Substitutions in a minibinder against a Hexamita inflata leucine-rich repeat protein

The target was a leucine-rich repeat protein from Hexamita inflata.

Target sequence: MQNTFEQEMVQKYLEKCQDNKLLLSKEDLSDFNFIQVLNIKQLTVLYCNSTKFIMSSLPNCLSYLHMERCGLKSIEGIQHLKLTHLNISVNDLTSISAIENMKTLTHLNVCMNNLKSIESVKGLVNLVDLDVQNTHISDISPLKELKSLQKLQLMYNHICDFSPISEHPNKASYMITVQVPVQNE

Starting binder sequence: MKSVGEMFKDRKDVEAIIKWLKYRIKNVMEDLGIDNEELLDKLMEAIKKFAEEVSKASEEDFEKIKEKFFEVLKEILPDEDLLDYVKDLFE

Here is the predicted structure of the unmutated complex.
């Protein structure tokens, strides 16, 4: 007989799944390595301890990932996914370079992280919705060729040069106000 | 990094902040399988009232205003996951 504890844990989360979607809230994900067997397309994780979570264990069929306020310091290991929607807002990320080749992305939310750079979004030409509010960025030159953007949230950053988005067809709909001074050293 | 509650203290572009909050809350409601526009409207009205109270208050009163707001949230939001999500936006 295989590990009965693992079988019970898998069954617990299978019962939480609805229409290939799983929502987890206020759980400790450090031992959540069996998620690969949950053939889910959408995962929402809110307020979970994820400091030991292994991104490479996420199921290949996943197209929608929302991990908010999970204490994430890295998303390394996410590269195997073909996500259309990624929300990793309100975490402790300093880099999103792991998604730089994820050209399937249409919706990206990385707001309220300490990124300081969004160079990694430069090639994500299919983005229609981008939220980088409150990420400590000042250089938005990576957005220049992202002309499919319909929603763009740039508030609460350190941006003083908006020329990179001046030729964007949908710039009238962007939220670009409330820029803060660069902090003194 | 500025919290959502602190953004309202600045009184800058409050309508854009409220619109941004509505978008985020609606997304979580969809993830939870909650399709209830009346609930969303009630919640957004409570948030608007909170923002107004914060804009008029001294720094000393902020925590009291937030505590009262959390009491209102408990009355409006029956779903525990949604309640916790919204409360944590203001922590």
């Amino acid at each position: 007989m295989q590990n009965t504890f693992e079988q019970e844990m898998v069954q617990k989360y299978l019962e939480k799944c609805q229409d290939n979607k799983l929502l987890l809230s206020k759980e400790d994900l450090s031992d959540f390595n069996f998620i690969q067997v949950l053939n889910i397309k959408q995962l929402t994780v809110l307020y979970c301890n994820s400091t030991k979570f292994i991104m490479s264990s996420l199921p290949n069929c996943l197209s929608y990932l929302h991990m908010e306020r999970c204490g994430l310091k890295s998303i390394e290991g996410i590269q195997h996914l073909k996500l259309t929607h990624l929300n990793i807002s309100v975490n402790d990320l300093t880099s999103i370079s792991a998604i730089e080749n994820m050209k399937t992305l249409t919706h990206l939310n990385v707001c309220m992280n300490n990124l300081k750079s969004i160079e990694s979004v430069k090639g994500l030409v299919n983005l229609v919705d981008l939220d980088v509010q409150n990420t400590h960025i000042s250089d938005i030159s990576p957005l220049k060729e992202l002309k499919s953007l319909q929603k763009l949230q740039l508030m609460y950053n350190h941006i003083c040069d908006f020329s990179p988005i001046s030729e964007h067809p949908n710039k009238a709909s962007y939220m670009i106000t409330v820029q803060v001074p660069v902090q003194n050293e | 990094m500025k919290s959502v509650g602190e953004m309202f203290k600045d009184r800058k572009d409050v309508e854009a902040i409220i619109k941004w909050l509505k978008y985020r809350i609606k997304n979580v409601m969809e993830d939870l399988g909650i399709d209830n526009e009346e609930l969303l409207d009630k919640l957004m009205e409570a948030i608007k009232k909170f923002a107004e109270e914060v804009s008029k208050a001294s720094e000393e009163d902020f925590e009291k205003i937030k505590e009262k707001f959390f009491e209102v949230l408990k009355e409006i939001l029956p779903d525990e996951d949604l309640l916790d999500y919204v409360k944590d936006l203001f922590e």

All structures were computed, and every change in binding reflects a model's assessment of the predicted interface rather than a measurement.

Asp81Ala, in binder helix 5, was predicted to be tolerated. The aspartate had only grazed target Leu23 and Ser25, and alanine still grazed Ser25, suggesting that the carboxylate contributed little. The starting design remained the baseline.

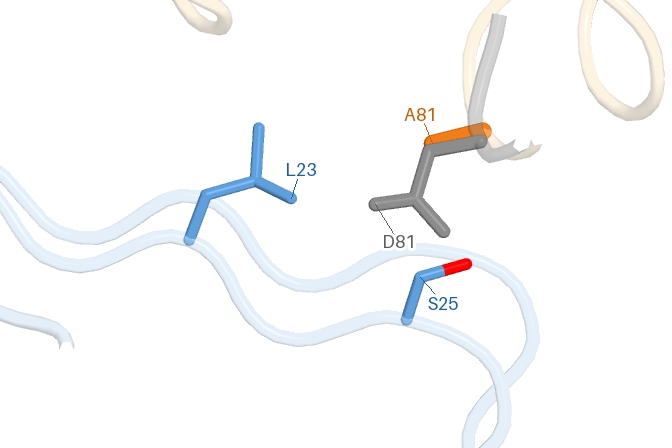
Asp81Ala near target Leu23 and Ser25, with the old side chain gray, the new one orange and target residues blue. In every panel, a dashed line is a polar contact in that particular model; a bond that most other predictions lack is treated as absent in the text.

Asp13Gly/Ala16Gly/Asp31Lys, all in helix 2, ranked far lower. In the baseline, Asp13 contacted target Thr177 and Val178, Ala16 lay against Met155, and Asp31 hydrogen-bonded to Gln42, Thr44, Tyr64 and His66. The variant could not be placed reliably on the target. Helix loosening by glycine and the charge reversal were both plausible causes.

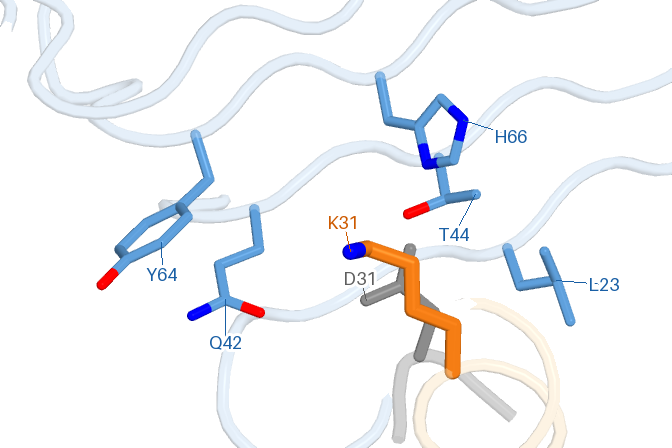
Asp31Lys beside target Leu23, Gln42, Thr44, Tyr64 and His66.

Asp31Ser alone weakened the modelled interaction. Serine retained hydrogen bonds to target Tyr64 and His66 and bound Thr44 through a backbone hydrogen bond, but lost Gln42 and the packing against Tyr64. This polar cluster appeared to prefer a longer, acidic side chain.

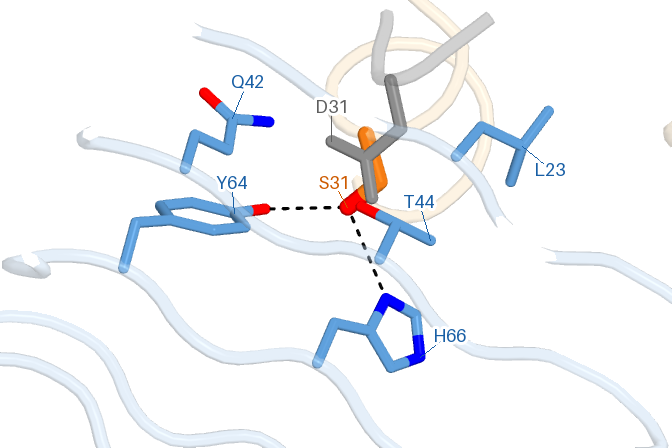
Asp31Ser beside target Leu23, Gln42, Thr44, Tyr64 and His66.

Tyr23Arg, in helix 2, was predicted to be advantageous and became the baseline. A hydrogen bond to target Asp129 gave way to a salt bridge, and arginine packed against Lys151 despite their like charges. A flexible polar side chain may have suited this charged patch better than an aromatic ring.

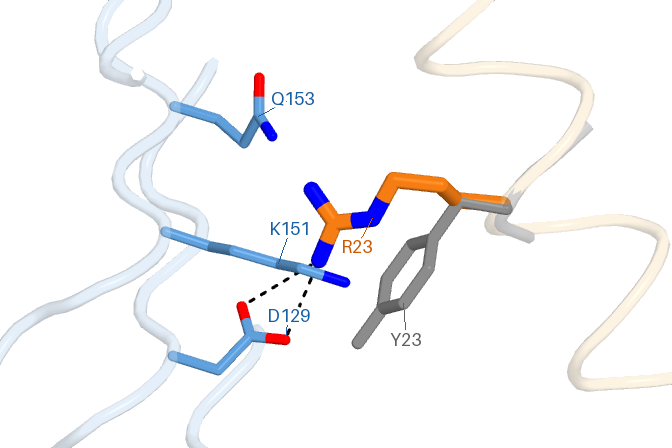
Tyr23Arg beside target Asp129, Lys151 and Gln153.

Arg23Ser/Leu32Ile left the ranking essentially unchanged and was not retained. Serine made no stable target contact, and isoleucine, further along helix 2, only brushed the target Leu23 against which leucine had packed. The Asp129 salt bridge thus appeared dispensable, and removing tyrosine may have accounted for part of the earlier gain.

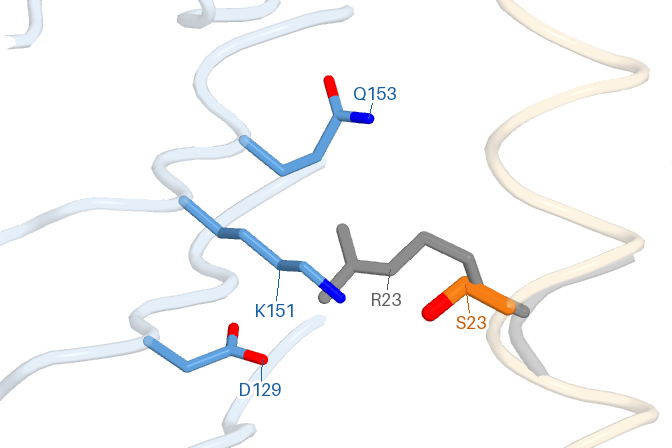
Arg23Ser beside target Asp129, Lys151 and Gln153.

Asp10Ser/Leu32Ile likewise ranked level with the baseline, which was kept. Serine in the loop before helix 2 gave up a hydrogen bond to target Tyr156, and isoleucine again made only slight contact with target Leu23. Neither original contact seemed essential.

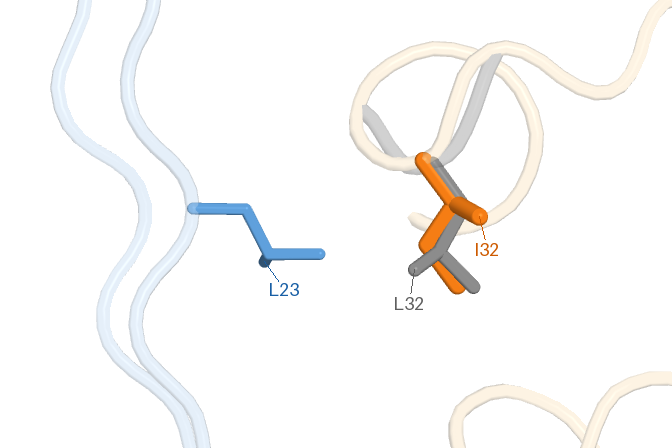
Leu32Ile beside target Leu23.

Asp13Ala/Arg24Ser/Asn27Asp, in helix 2, was predicted to be severely damaging. Ala13 exchanged a hydrogen bond to target Thr177 for packing against Tyr156 and Val178. Ser24 and Asp27 made no lasting contacts, forfeiting a salt bridge to target Glu68 and a hydrogen bond to Tyr64, respectively. Those losses were likely contributors, although the variant did not separate them.

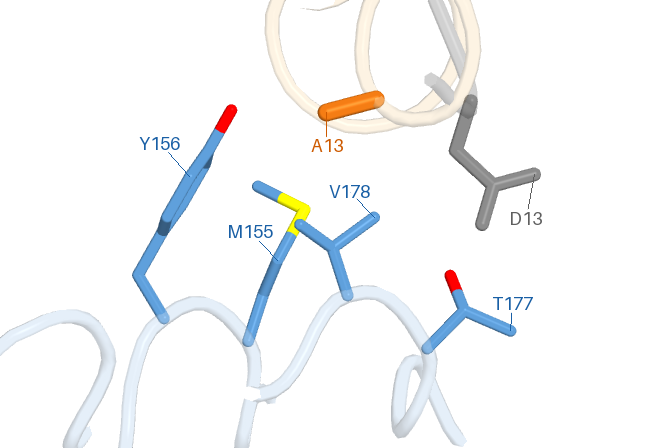
Asp13Ala among target Met155, Tyr156, Thr177 and Val178.

With Asp13Lys, the modelled interaction became weaker. Lysine lay against target Val178 but no longer engaged Thr177, and hydrogen bonds from binder Asp10 and Asp81 also disappeared. A long, positive side chain may have fitted poorly beside these uncharged target residues.

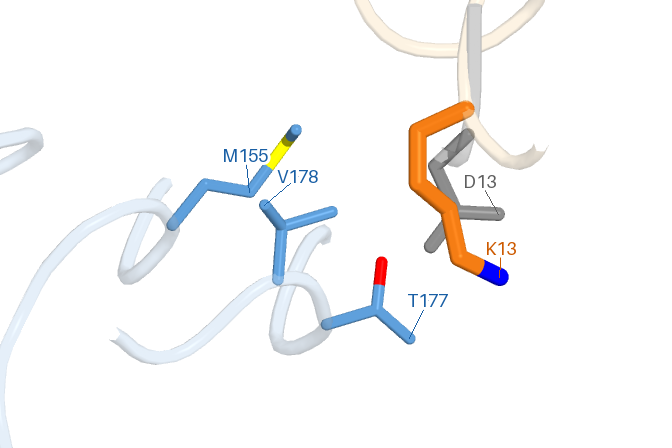
Asp13Lys beside target Met155, Thr177 and Val178.

Arg24Gln was predicted to destabilize the complex. Glutamine formed a hydrogen bond to target Asn109 in place of the salt bridge to Glu68, and binder residues 10, 13 and 81 lost contacts as well. Neutral hydrogen bonding was apparently an inadequate replacement for the charge pair.

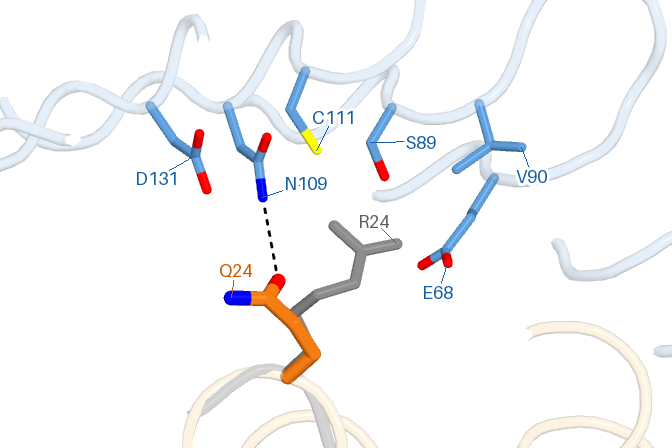
Arg24Gln among target Glu68, Ser89, Val90, Asn109, Cys111 and Asp131.

Asp13Ala/Asp31Glu ranked higher and was carried forward as the baseline. Ala13 released target Thr177 and rested against Val178. Glu31 lost the bond to target Gln42, but both hydrogen-bonded to and packed against Thr44, Tyr64 and His66. Its extra methylene may have improved packing while preserving the carboxylate, although neither substitution was tested alone.

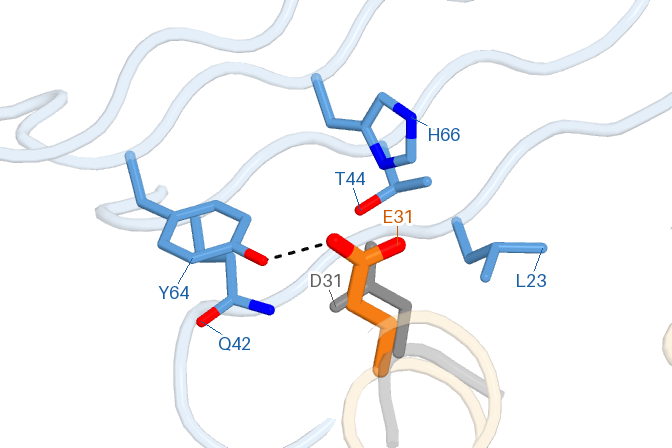
Asp31Glu beside target Leu23, Gln42, Thr44, Tyr64 and His66.

Lys2Ile/Ala16Asp/Ile18Val made no clear difference to predicted binding and was not adopted. In the N-terminal loop, Lys2 had scarcely reached target Met112, whereas isoleucine packed against Tyr156 and made a backbone hydrogen bond to Asn134. Asp16 added target Met175 to the existing Met155 contact, and position 18 in helix 2 had no stable contact with either side chain. The added contacts did not explain the unchanged ranking.

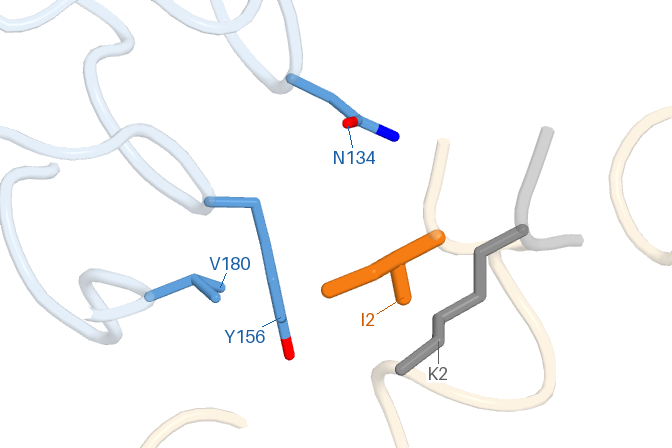
Lys2Ile beside target Asn134, Tyr156 and Val180.

Arg24Tyr greatly weakened the modelled interaction. Tyrosine hydrogen-bonded to target Glu68 and Ser89, the same partners as arginine, but could not form the salt bridge. Binder Asn27 also lost its bond to target Tyr64, and Glu31 its packing against Thr44. The result again pointed to a need for positive charge, and the rigid ring may additionally have disturbed the neighboring helical turns.

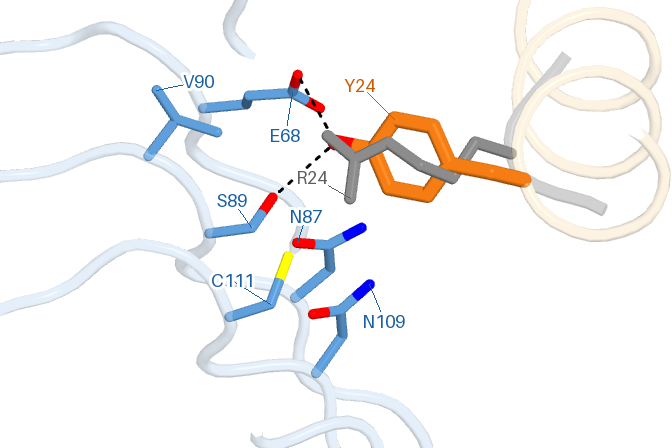
Arg24Tyr among target Glu68, Asn87, Ser89, Val90, Asn109 and Cys111.

Glu59Pro, in helix 4, was predicted to be tolerated, and the baseline stood. Neither side chain made a stable contact with the target, consistent with a position outside the interface.

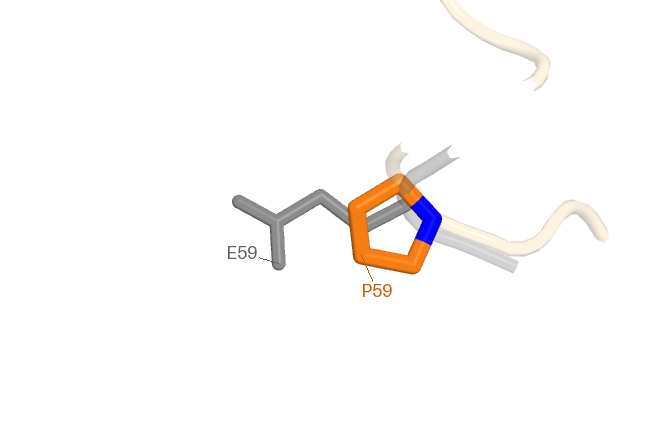
Glu59Pro, with no target residue near enough to be drawn.

Lys2Ile/Ala16Asp also ranked about the same as the baseline and was not kept. Ile2 again packed against target Tyr156, this time without the Asn134 bond, and Asp16 lay against Met155 and Met175, while binder Ala13 lost contact with target Val178. Leaving Ile18 in place thus revealed no benefit from the pair.

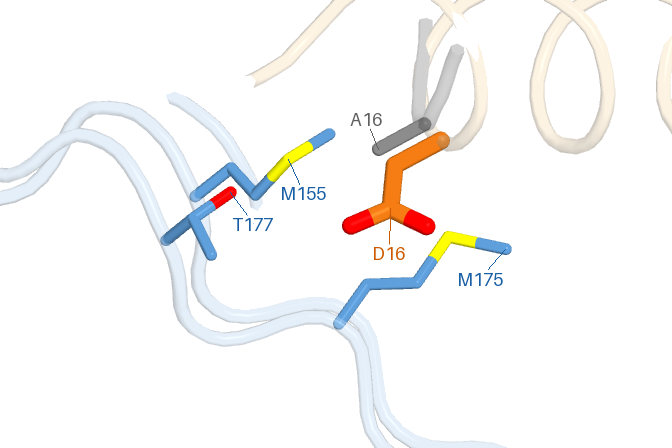
Ala16Asp beside target Met155, Met175 and Thr177.

Arg23Tyr/Glu31Val/Leu32Val was predicted to destabilize the complex markedly. Tyr23 lost the salt bridge to target Asp129 and only skimmed Lys151. Val31 packed against target Leu23 and Thr44 but could not replace the glutamate's hydrogen bonds, and the shorter Val32 hardly reached Leu23. Earlier results made positions 23 and 31 plausible sources of the loss, without establishing their shares.

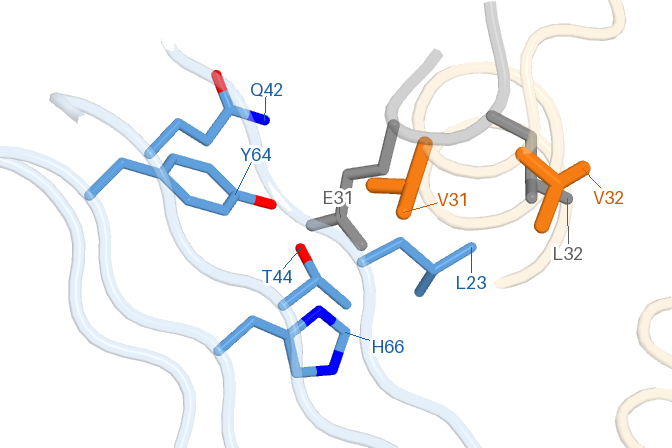
Glu31Val and Leu32Val beside target Leu23, Gln42, Thr44, Tyr64 and His66.

Lys2Ile/Ala16Asp/Leu32Met strengthened the modelled interaction and became the baseline. Ile2 engaged target Asn134 and Tyr156, Asp16 contacted Met155 and Met175, and Met32 packed against Leu23. Because the first two substitutions had been neutral as a pair, methionine appeared to make the difference in this background. Its flexible, unbranched side chain may have fitted target Leu23 better, but leucine had the same partner, so the contacts alone did not explain the gain.

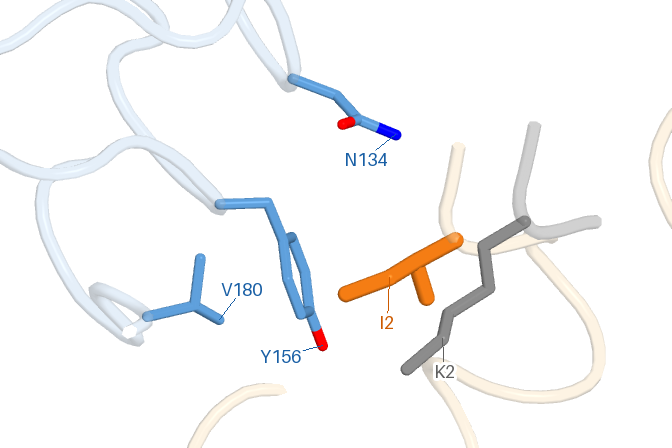
Lys2Ile beside target Asn134, Tyr156 and Val180.

Ile17Pro/Arg23Phe, in helix 2, was predicted to be damaging. Proline largely withdrew from target Met155 and Tyr156, against which isoleucine had packed, and may have distorted the helix. Phenylalanine traded the Asp129 salt bridge for packing against target Lys151 and Met175. Either change could have been responsible.

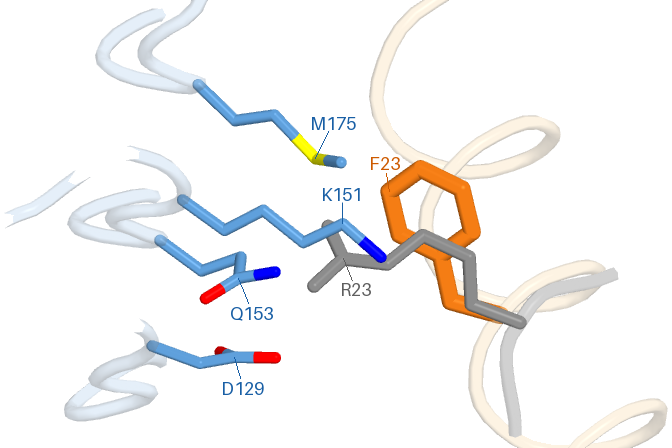
Arg23Phe beside target Asp129, Lys151, Gln153 and Met175.

Asp10Asn/Ile17Leu/Ile34Leu left predicted binding about the same and was not adopted. Asn10 preserved packing against target Val178, Leu17 kept Met155 but not Tyr156, and loop position 34 remained without a stable contact. Binder Arg23 lost its salt bridge to target Asp129, again suggesting that this pair was not essential.

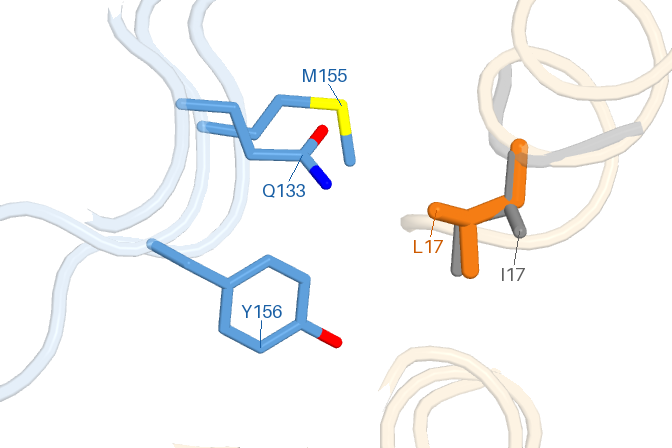
Ile17Leu beside target Gln133, Met155 and Tyr156.

The best design carried Lys2Ile/Asp13Ala/Ala16Asp/Tyr23Arg/Asp31Glu/Leu32Met. It ranked far higher than the starting design, and its interface was predicted with confidence.

Final binder sequence: MISVGEMFKDRKAVEDIIKWLKRRIKNVMEEMGIDNEELLDKLMEAIKKFAEEVSKASEEDFEKIKEKFFEVLKEILPDEDLLDYVKDLFE

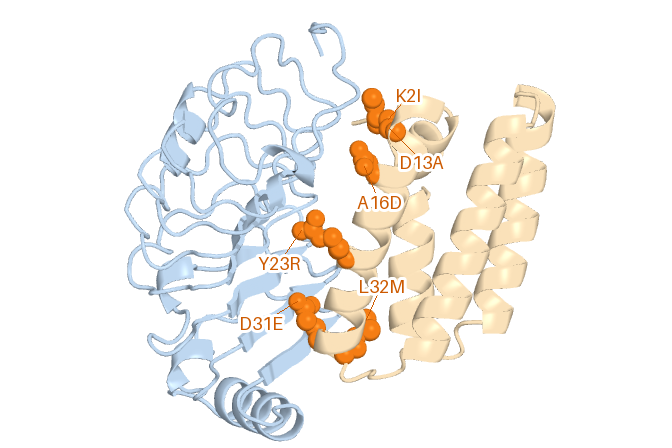
The final complex, with the target pale blue, the binder pale orange and side chains that differ from the start as orange spheres.

Overall, the predictions favored an interface carried mainly by binder helix 2, with arginine at position 24 paired with target Glu68 and an acidic residue at 31 facing Thr44, Tyr64 and His66. The best design used glutamate there, alongside methionine at 32 against target Leu23. Arginine was preferred to tyrosine at binder position 23, although its salt bridge seemed optional. Isoleucine or leucine at 17 suited target Met155, and alanine was accommodated at 13. Binder Trp20, against target Asp131 and Gln133, and Asp84, Tyr85 and Asp88, against Lys26, Tyr47, Glu68 and Arg69, also contributed contacts but were never varied.

The predictions disfavored neutral replacements for binder Arg24, serine at 31 and lysine at 13. Glycine or proline within helix 2, lysine or valine at 31 and phenylalanine at 23 appeared only in combined variants that ranked lower, and so warranted caution on less direct evidence.